Fitting a small binder to a Sen15 domain

An exposed protein strand poses a double chemical problem: its backbone needs hydrogen-bond partners, while the oily side chains nearby need cover from water. The site on this target, a tRNA-splicing endonuclease subunit Sen15 domain-containing protein from Trichomonascaceae, adds a positively charged tail. All structures and binding outcomes here are computed predictions, not measurements.

The target: MSSRNFQRSVTTALDVMAIEDRVAENLVHQHLWTNLKSLNIRAAESNIVICTGVPPAKLHPDDYEISEEYVLPVRTEQNWTVHQWACVFDGIKEATNAEASPRRVVMAMVTEDSTIVYYFVNNGLIRPRKN

The 71-residue starting binder: MSDVTVERVELYRDREDNRLYLVIHFSNDDGEKALTIAPPDKALDEEKVMEFARKLAGFIPDSPVEIEVDD

The two are predicted to dock like this:
Amino acid sequence: MSSRNFQRSVTTALDVMAIEDRVAENLVHQHLWTNLKSLNIRAAESNIVICTGVPPAKLHPDDYEISEEYVLPVRTEQNWTVHQWACVFDGIKEATNAEASPRRVVMAMVTEDSTIVYYFVNNGLIRPRKN
Amino acid sequence: MSDVTVERVELYRDREDNRLYLVIHFSNDDGEKALTIAPPDKALDEEKVMEFARKLAGFIPDSPVEIEVDD
Repeated sequence: MSSRNFQRSVTTALDVMAIEDRVAENLVHQHLWTNLKSLNIRAAESNIVICTGVPPAKLHPDDYEISEEYVLPVRTEQNWTVHQWACVFDGIKEATNAEASPRRVVMAMVTEDSTIVYYFVNNGLIRPRKN
Repeated sequence: MSDVTVERVELYRDREDNRLYLVIHFSNDDGEKALTIAPPDKALDEEKVMEFARKLAGFIPDSPVEIEVDD
């Protein structure tokens, strides 16, 4: 029998599994994303589990099309540096065997009261529109 | 890859969608780069965005960070 013990995997090991599940549930049920999957990446010296999926519509007005997105779950009390973010972009490139790093990652910030706030972390400069 | 210098952290308001964008300018071995973080709400609490910016920039030990808010 090769079936998984999903309940046990939710409560095992590191807190990463718990927030990933909360984020995935929110993306599917509140934001109506499809094709949700987990992706293991190597960022610096750590293995990190992130989500991938397809949103139901463009996430940003400047998007050319709807495409697969990457979502990094984090806690508000975690400290994140520019170096760690560079490693995340590189880790996604390696894990997907892609020719280039993704243009952005969605940061899913899970607060103490279980609210999830989503930020875009764009790889590069995005110029705000002027008057 | 491990040598990253934060050059400048800026906060911009897009006049069309009324969102605050946080831009982090940094440099590494490949030259100058940027990250642009888009907060979740259109009329975001500027104080909260500034707190987030200071947290992100203030935990990078290699450089002082200046935060400018225009608007």

Each round mutates the best binder so far, the incumbent. Mutated positions always belong to the binder, and the residues they touch to the target.

Does combining V to S at position 4, T to Y at position 36 and F to Q at position 59 weaken binding? V4 rests against target V82 and H83, T36 hydrogen-bonds to N122, G124 and I126, and F59 grazes N79. Yes, in the prediction it does. No reliable docked arrangement emerges, and the blame cannot be divided.

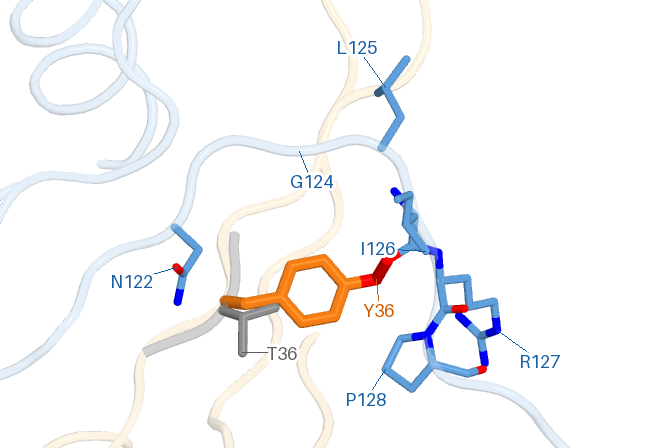
T to Y at position 36, with the old side chain gray, the new one orange and target residues including N122, G124 and I126 blue. Each close-up shows one of several predicted models, with close polar atoms joined by dashes; the discussion ignores those that don't recur across predictions.

Should M to N at position 1 with R to W at position 15 be avoided? M1 brushes target H83, while R15 shares a backbone hydrogen bond with R129 and lies against K130 and N131. Not necessarily; the pair is predicted to be neutral, and the incumbent stays. Neither replacement holds a lasting contact, suggesting that the old ones are dispensable.

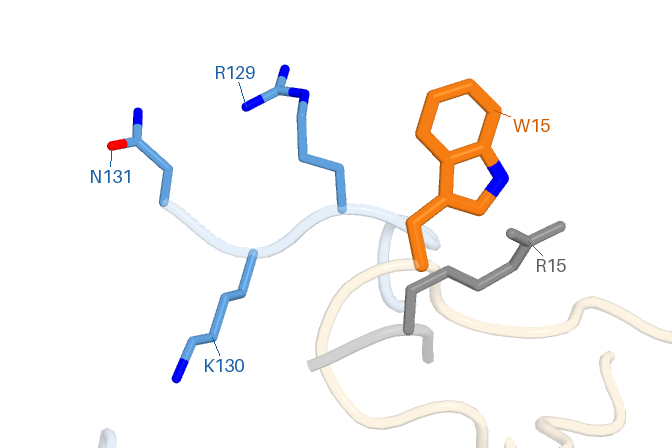
R to W at position 15, near target R129, K130 and N131.

I37 sits against target Y119 and V121, and P40 against V117 and Y119. Does I to W at position 37 with P to A at position 40 make a better or a worse binder? A far worse one, by prediction, with no dependable placement. Tryptophan may be too bulky here, though its effect is not isolated.

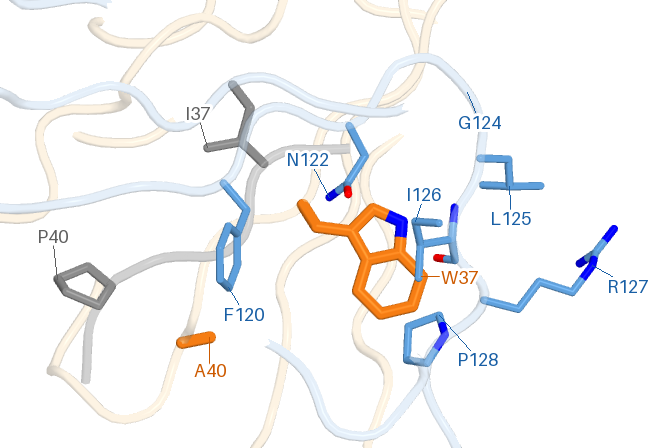
I to W at position 37 and P to A at position 40, overlaid on the earlier pose with target F120, N122 and I126.

A34 bonds to the backbone of target G124 and touches L125, I37 meets Y119 and V121, and F52 covers M107 and M109. How would the binder fare with A to M at position 34, I to K at position 37 and F to P at position 52? Likely far worse, and the modelled complex is uncertain. A charge among oily groups and a proline within a helix are both plausible causes.

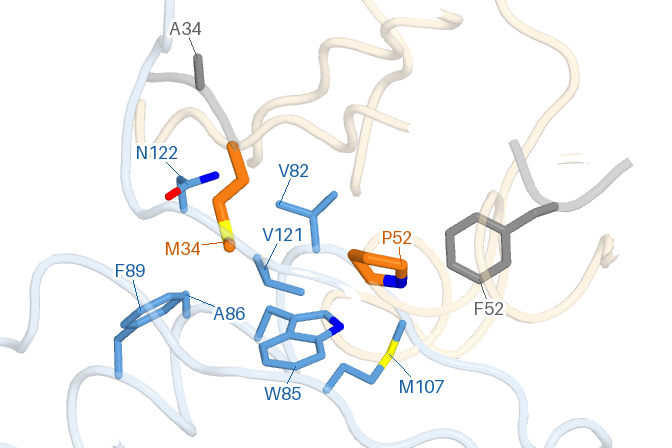
A to M at position 34 and F to P at position 52, overlaid on the earlier pose with target W85, M107 and V121.

True or false: L to A at position 35 with L to S at position 56 favors binding? L35 leans on target W85, and L56 skims W80. False; predicted binding falls sharply, with no convincing fit. Shrinking both leucines probably removes hydrophobic packing, at the interface or within the binder.

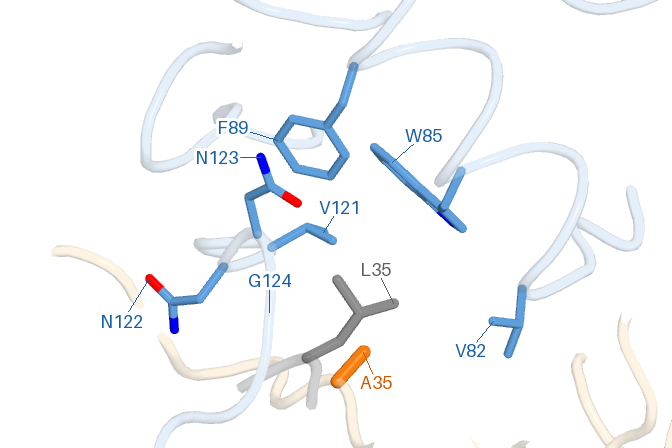
L to A at position 35, near target V82, W85 and V121.

I24, on the binder's second strand, only grazes target V82. Should we agree that I to M at position 24 improves the binder? No, it is predicted to bind worse, and its placement becomes unclear. So faint a contact does not explain this; perhaps the branched isoleucine supports the binder's own fold.

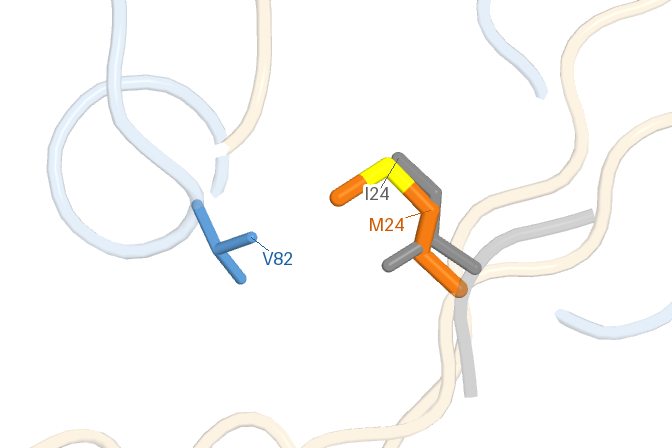
I to M at position 24, near target V82.

Does T to N at position 36 weaken binding? T36 pairs its backbone with target N122 and G124, and its side chain bonds to the backbones of G124 and I126. Yes, predicted binding weakens, leaving no trustworthy arrangement. Asparagine is polar too, so threonine's hydroxyl geometry or its preference for strands probably matters.

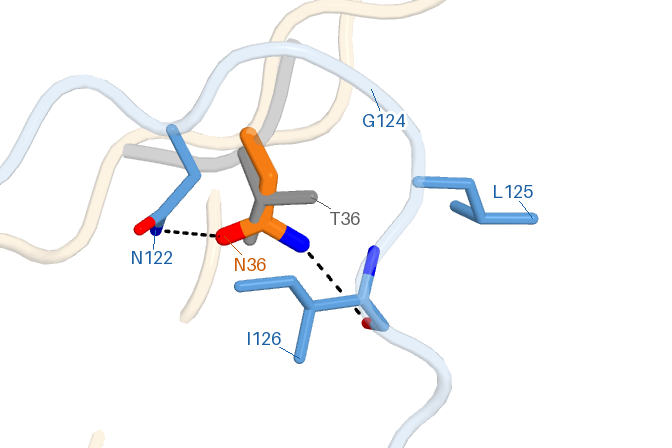
T to N at position 36, near target N122, G124 and I126.

Should we avoid R to A at position 15, trimming the side chain that meets target K130 and N131? Not necessarily; computed binding is about the same, and the starting design stays. Alanine still touches K130 and keeps the backbone bond to R129, which needs no long side chain.

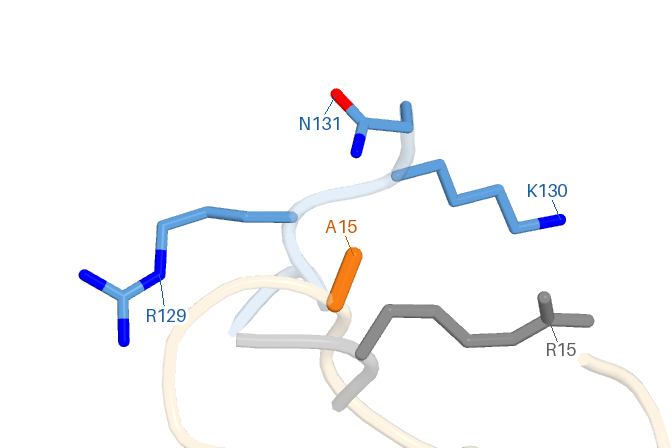
R to A at position 15, near target R129, K130 and N131.

Is the binder better or worse with A to Q at position 34, P to R at position 40 and K to Q at position 55? A34 meets target G124 and L125, P40 touches V117 and Y119, and K55 bonds to the backbone of T76. Better, by prediction, and all three enter the incumbent.

Q34 keeps alanine's contacts, while Q55 makes only glancing ones. R40 hydrogen-bonds to target H31, lies against H31, Y118 and F120, and pairs its backbone with Y118. Proline has no backbone NH to donate, so replacing it may extend the strand pairing, although no mutation is tested separately. Binder R15 meanwhile loses its backbone bond to target R129.

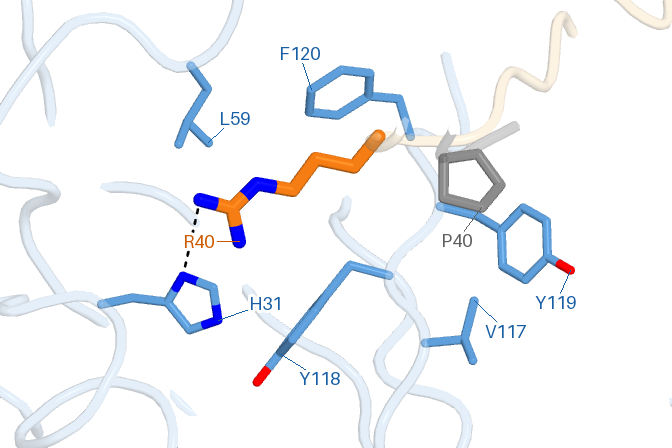
P to R at position 40, near target H31, Y118 and F120.

V6 now only brushes target V82. How would the binder fare with V to E at position 6? Likely on par with the incumbent, which stays. The modelled glutamate finds no steady partner, so its charge may simply remain in water.

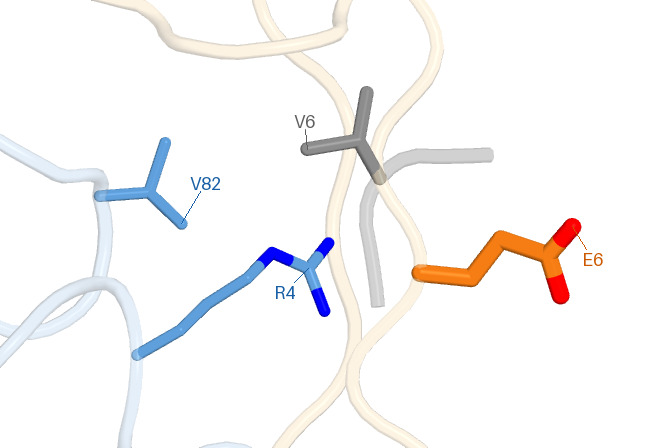
V to E at position 6, with target R4 and V82.

True or false: D to N at position 14 with L to S at position 35 favors binding? D14 skims target R127, P128 and R129, and L35 now rests on V82. False; predicted binding is far worse, with no reliable docking. Another large loss involving L35 suggests that its oily bulk matters, though both came with a second mutation.

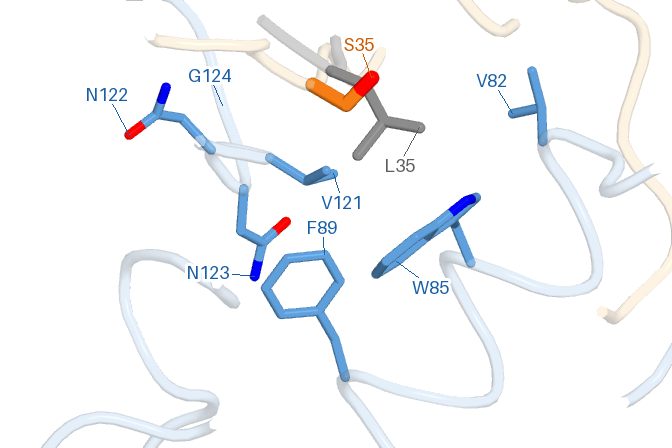
L to S at position 35, overlaid on the earlier pose with target V82, W85 and V121.

Y21 hydrogen-bonds to target H60, I37 touches Y119 and V121, and E68 forms a salt bridge with K130. Can we claim that Y to E at position 21, I to V at position 37 and E to P at position 68 together improve binding? No, it is predicted to be far worse. E21 trades H60 for a salt bridge with R129, V37 keeps only V121, and P68 disengages. The new charge pair apparently cannot cover the losses.

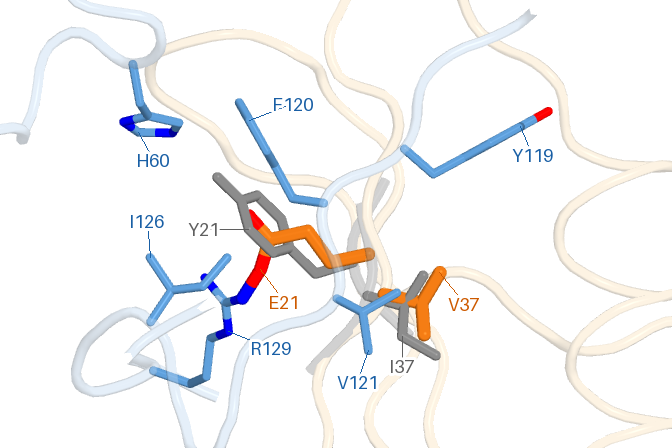
I to V at position 37 and Y to E at position 21, with target H60, Y119, V121 and R129.

Does D to S at position 14 with D to E at position 71 weaken binding? D14 lightly touches target R127 through R129, and D71 grazes N131. Yes, computed binding declines. Neither replacement holds a contact, and binder Y21 loses its bond to target H60 as binder T36 loses its backbone bond to G124. The cost may be indirect.

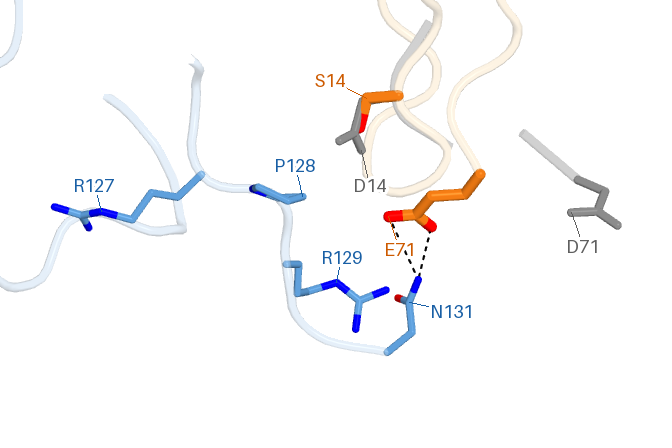
D to S at position 14 and D to E at position 71, with target R127, R129 and N131.

Should S to Y at position 2 with Y to I at position 21 be avoided? S2 brushes target H83, and Y21 bonds to H60. Yes, predicted binding drops. Y2 settles against H83, but I21 merely skims I126. Isoleucine cannot replace tyrosine's hydrogen bond, which may outweigh the added packing.

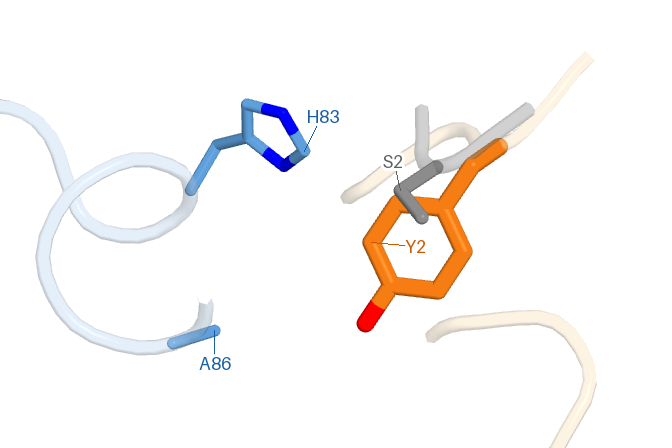
S to Y at position 2, near target H83 and A86.

R15 now hydrogen-bonds to target N131. Does R to G at position 15 make a better or a worse binder? A better one, by prediction, and it becomes the incumbent. G15 restores the backbone bond to target R129. Losing that bond was tolerated earlier, so the benefit may owe more to glycine letting the loop relax.

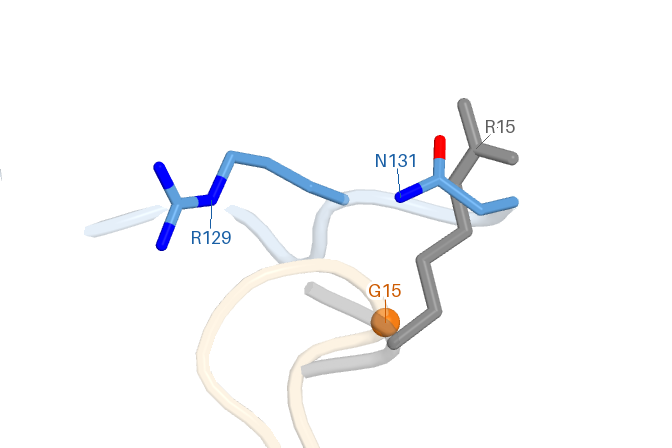
R to G at position 15, near target R129 and N131.

How would the binder fare with Y to Q at position 12 and F to W at position 59? Y12 bonds to the backbone of target I126 and rests on P128, while F59 has no lasting contact. Worse than the incumbent, the prediction says. W59 reaches target W80, M107 and M109, but Q12 keeps only P128. The lost hydrogen bond is one possible cause.

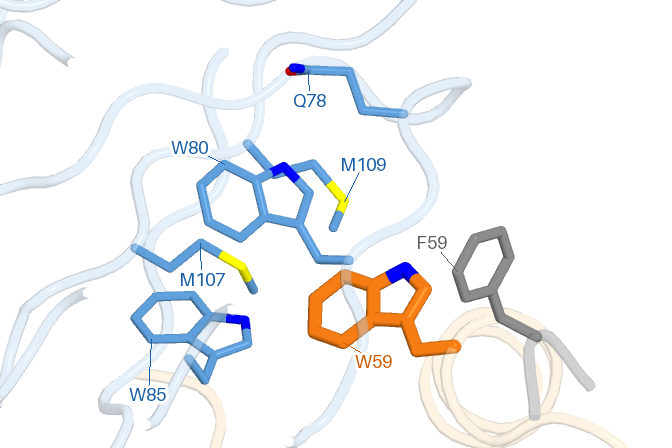
F to W at position 59, with the old binder overlaid on the new pose near target W80, M107 and M109.

True or false: D to K at position 17, T to F at position 36 and F to Q at position 59 together favor binding? D17 bonds to target H60 and pairs with R129, though it lies near the like-charged D62. T36 bonds to N122, G124 and I126, and F59 has no steady partner. False; predicted binding drops steeply, with no credible placement. Losing threonine's hydroxyl and reversing a charge beside R129 could both contribute.

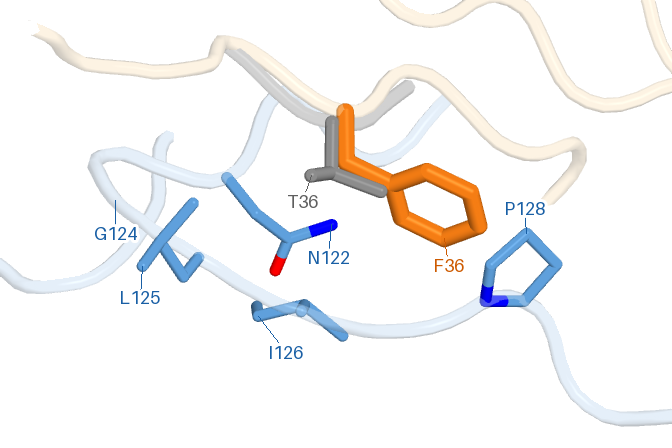
T to F at position 36, near target N122, G124 and I126.

Neither S2 nor F59 steadily touches the target. Should we agree that S to N at position 2 with F to W at position 59 improves the binder? Yes, it is predicted to bind better, and both are kept. N2 only grazes target H83 and W59 holds no contact, so their own contacts do not explain the gain. Elsewhere, binder D14 and D17 gain salt bridges to target R127. Binder Y12 loses its bond to target I126, so that bond appears not to be essential.

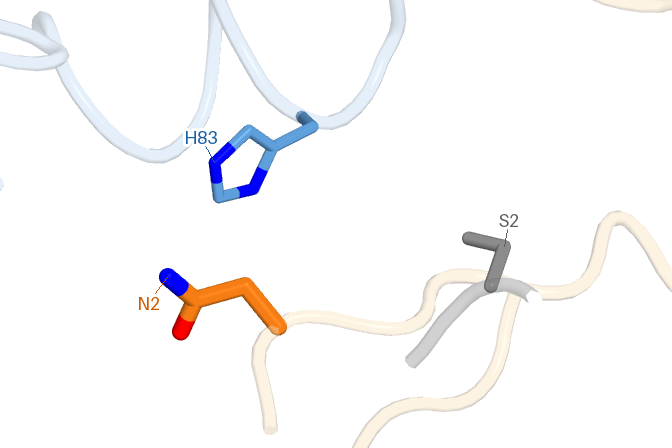
S to N at position 2, with the old binder overlaid on the new pose near target H83.

The overall best design carries N2, G15, Q34, R40, Q55 and W59, and is predicted to bind far better than the start, with a confidently modelled interface.

Its sequence: MNDVTVERVELYRDGEDNRLYLVIHFSNDDGEKQLTIAPRDKALDEEKVMEFARQLAGWIPDSPVEIEVDD

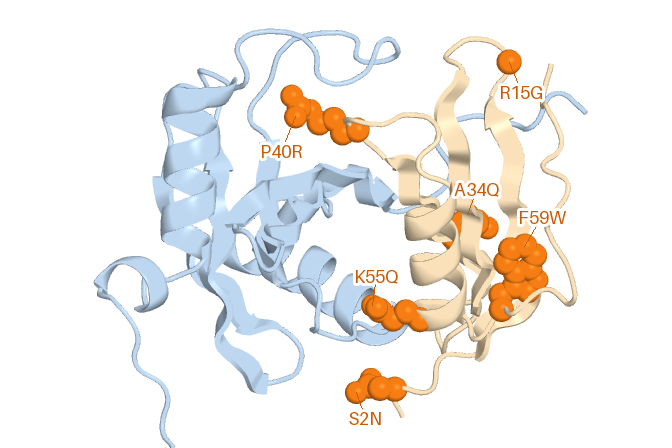
The final complex, with the target pale blue, the binder pale orange and the side chains that differ from the start as orange spheres.

The predictions favor a binder strand, positions 34 to 40, whose backbone pairs with target G124, N122, F120 and Y118. They prefer threonine at position 36, flanked by hydrophobic L35 and I37 to cover target W85 and V121. Arginine at position 40 extends the pairing, though it arrives with other mutations.

Around that strand, the favored design lays oily F52 on target M107, M109 and Y119, and L56 on target W80 through V82. Binder Y21 offers a hydrogen bond to target H60, acidic residues such as binder D14, D17 and E68 meet the basic tail, and glycine suits the loop at position 15.

The predictions argue against replacing binder T36 or putting methionine at position 24. Less directly, since these come in combinations, they discourage shrinking L35 or L56, changing the size or charge of I37, removing Y21, and putting proline in the helix.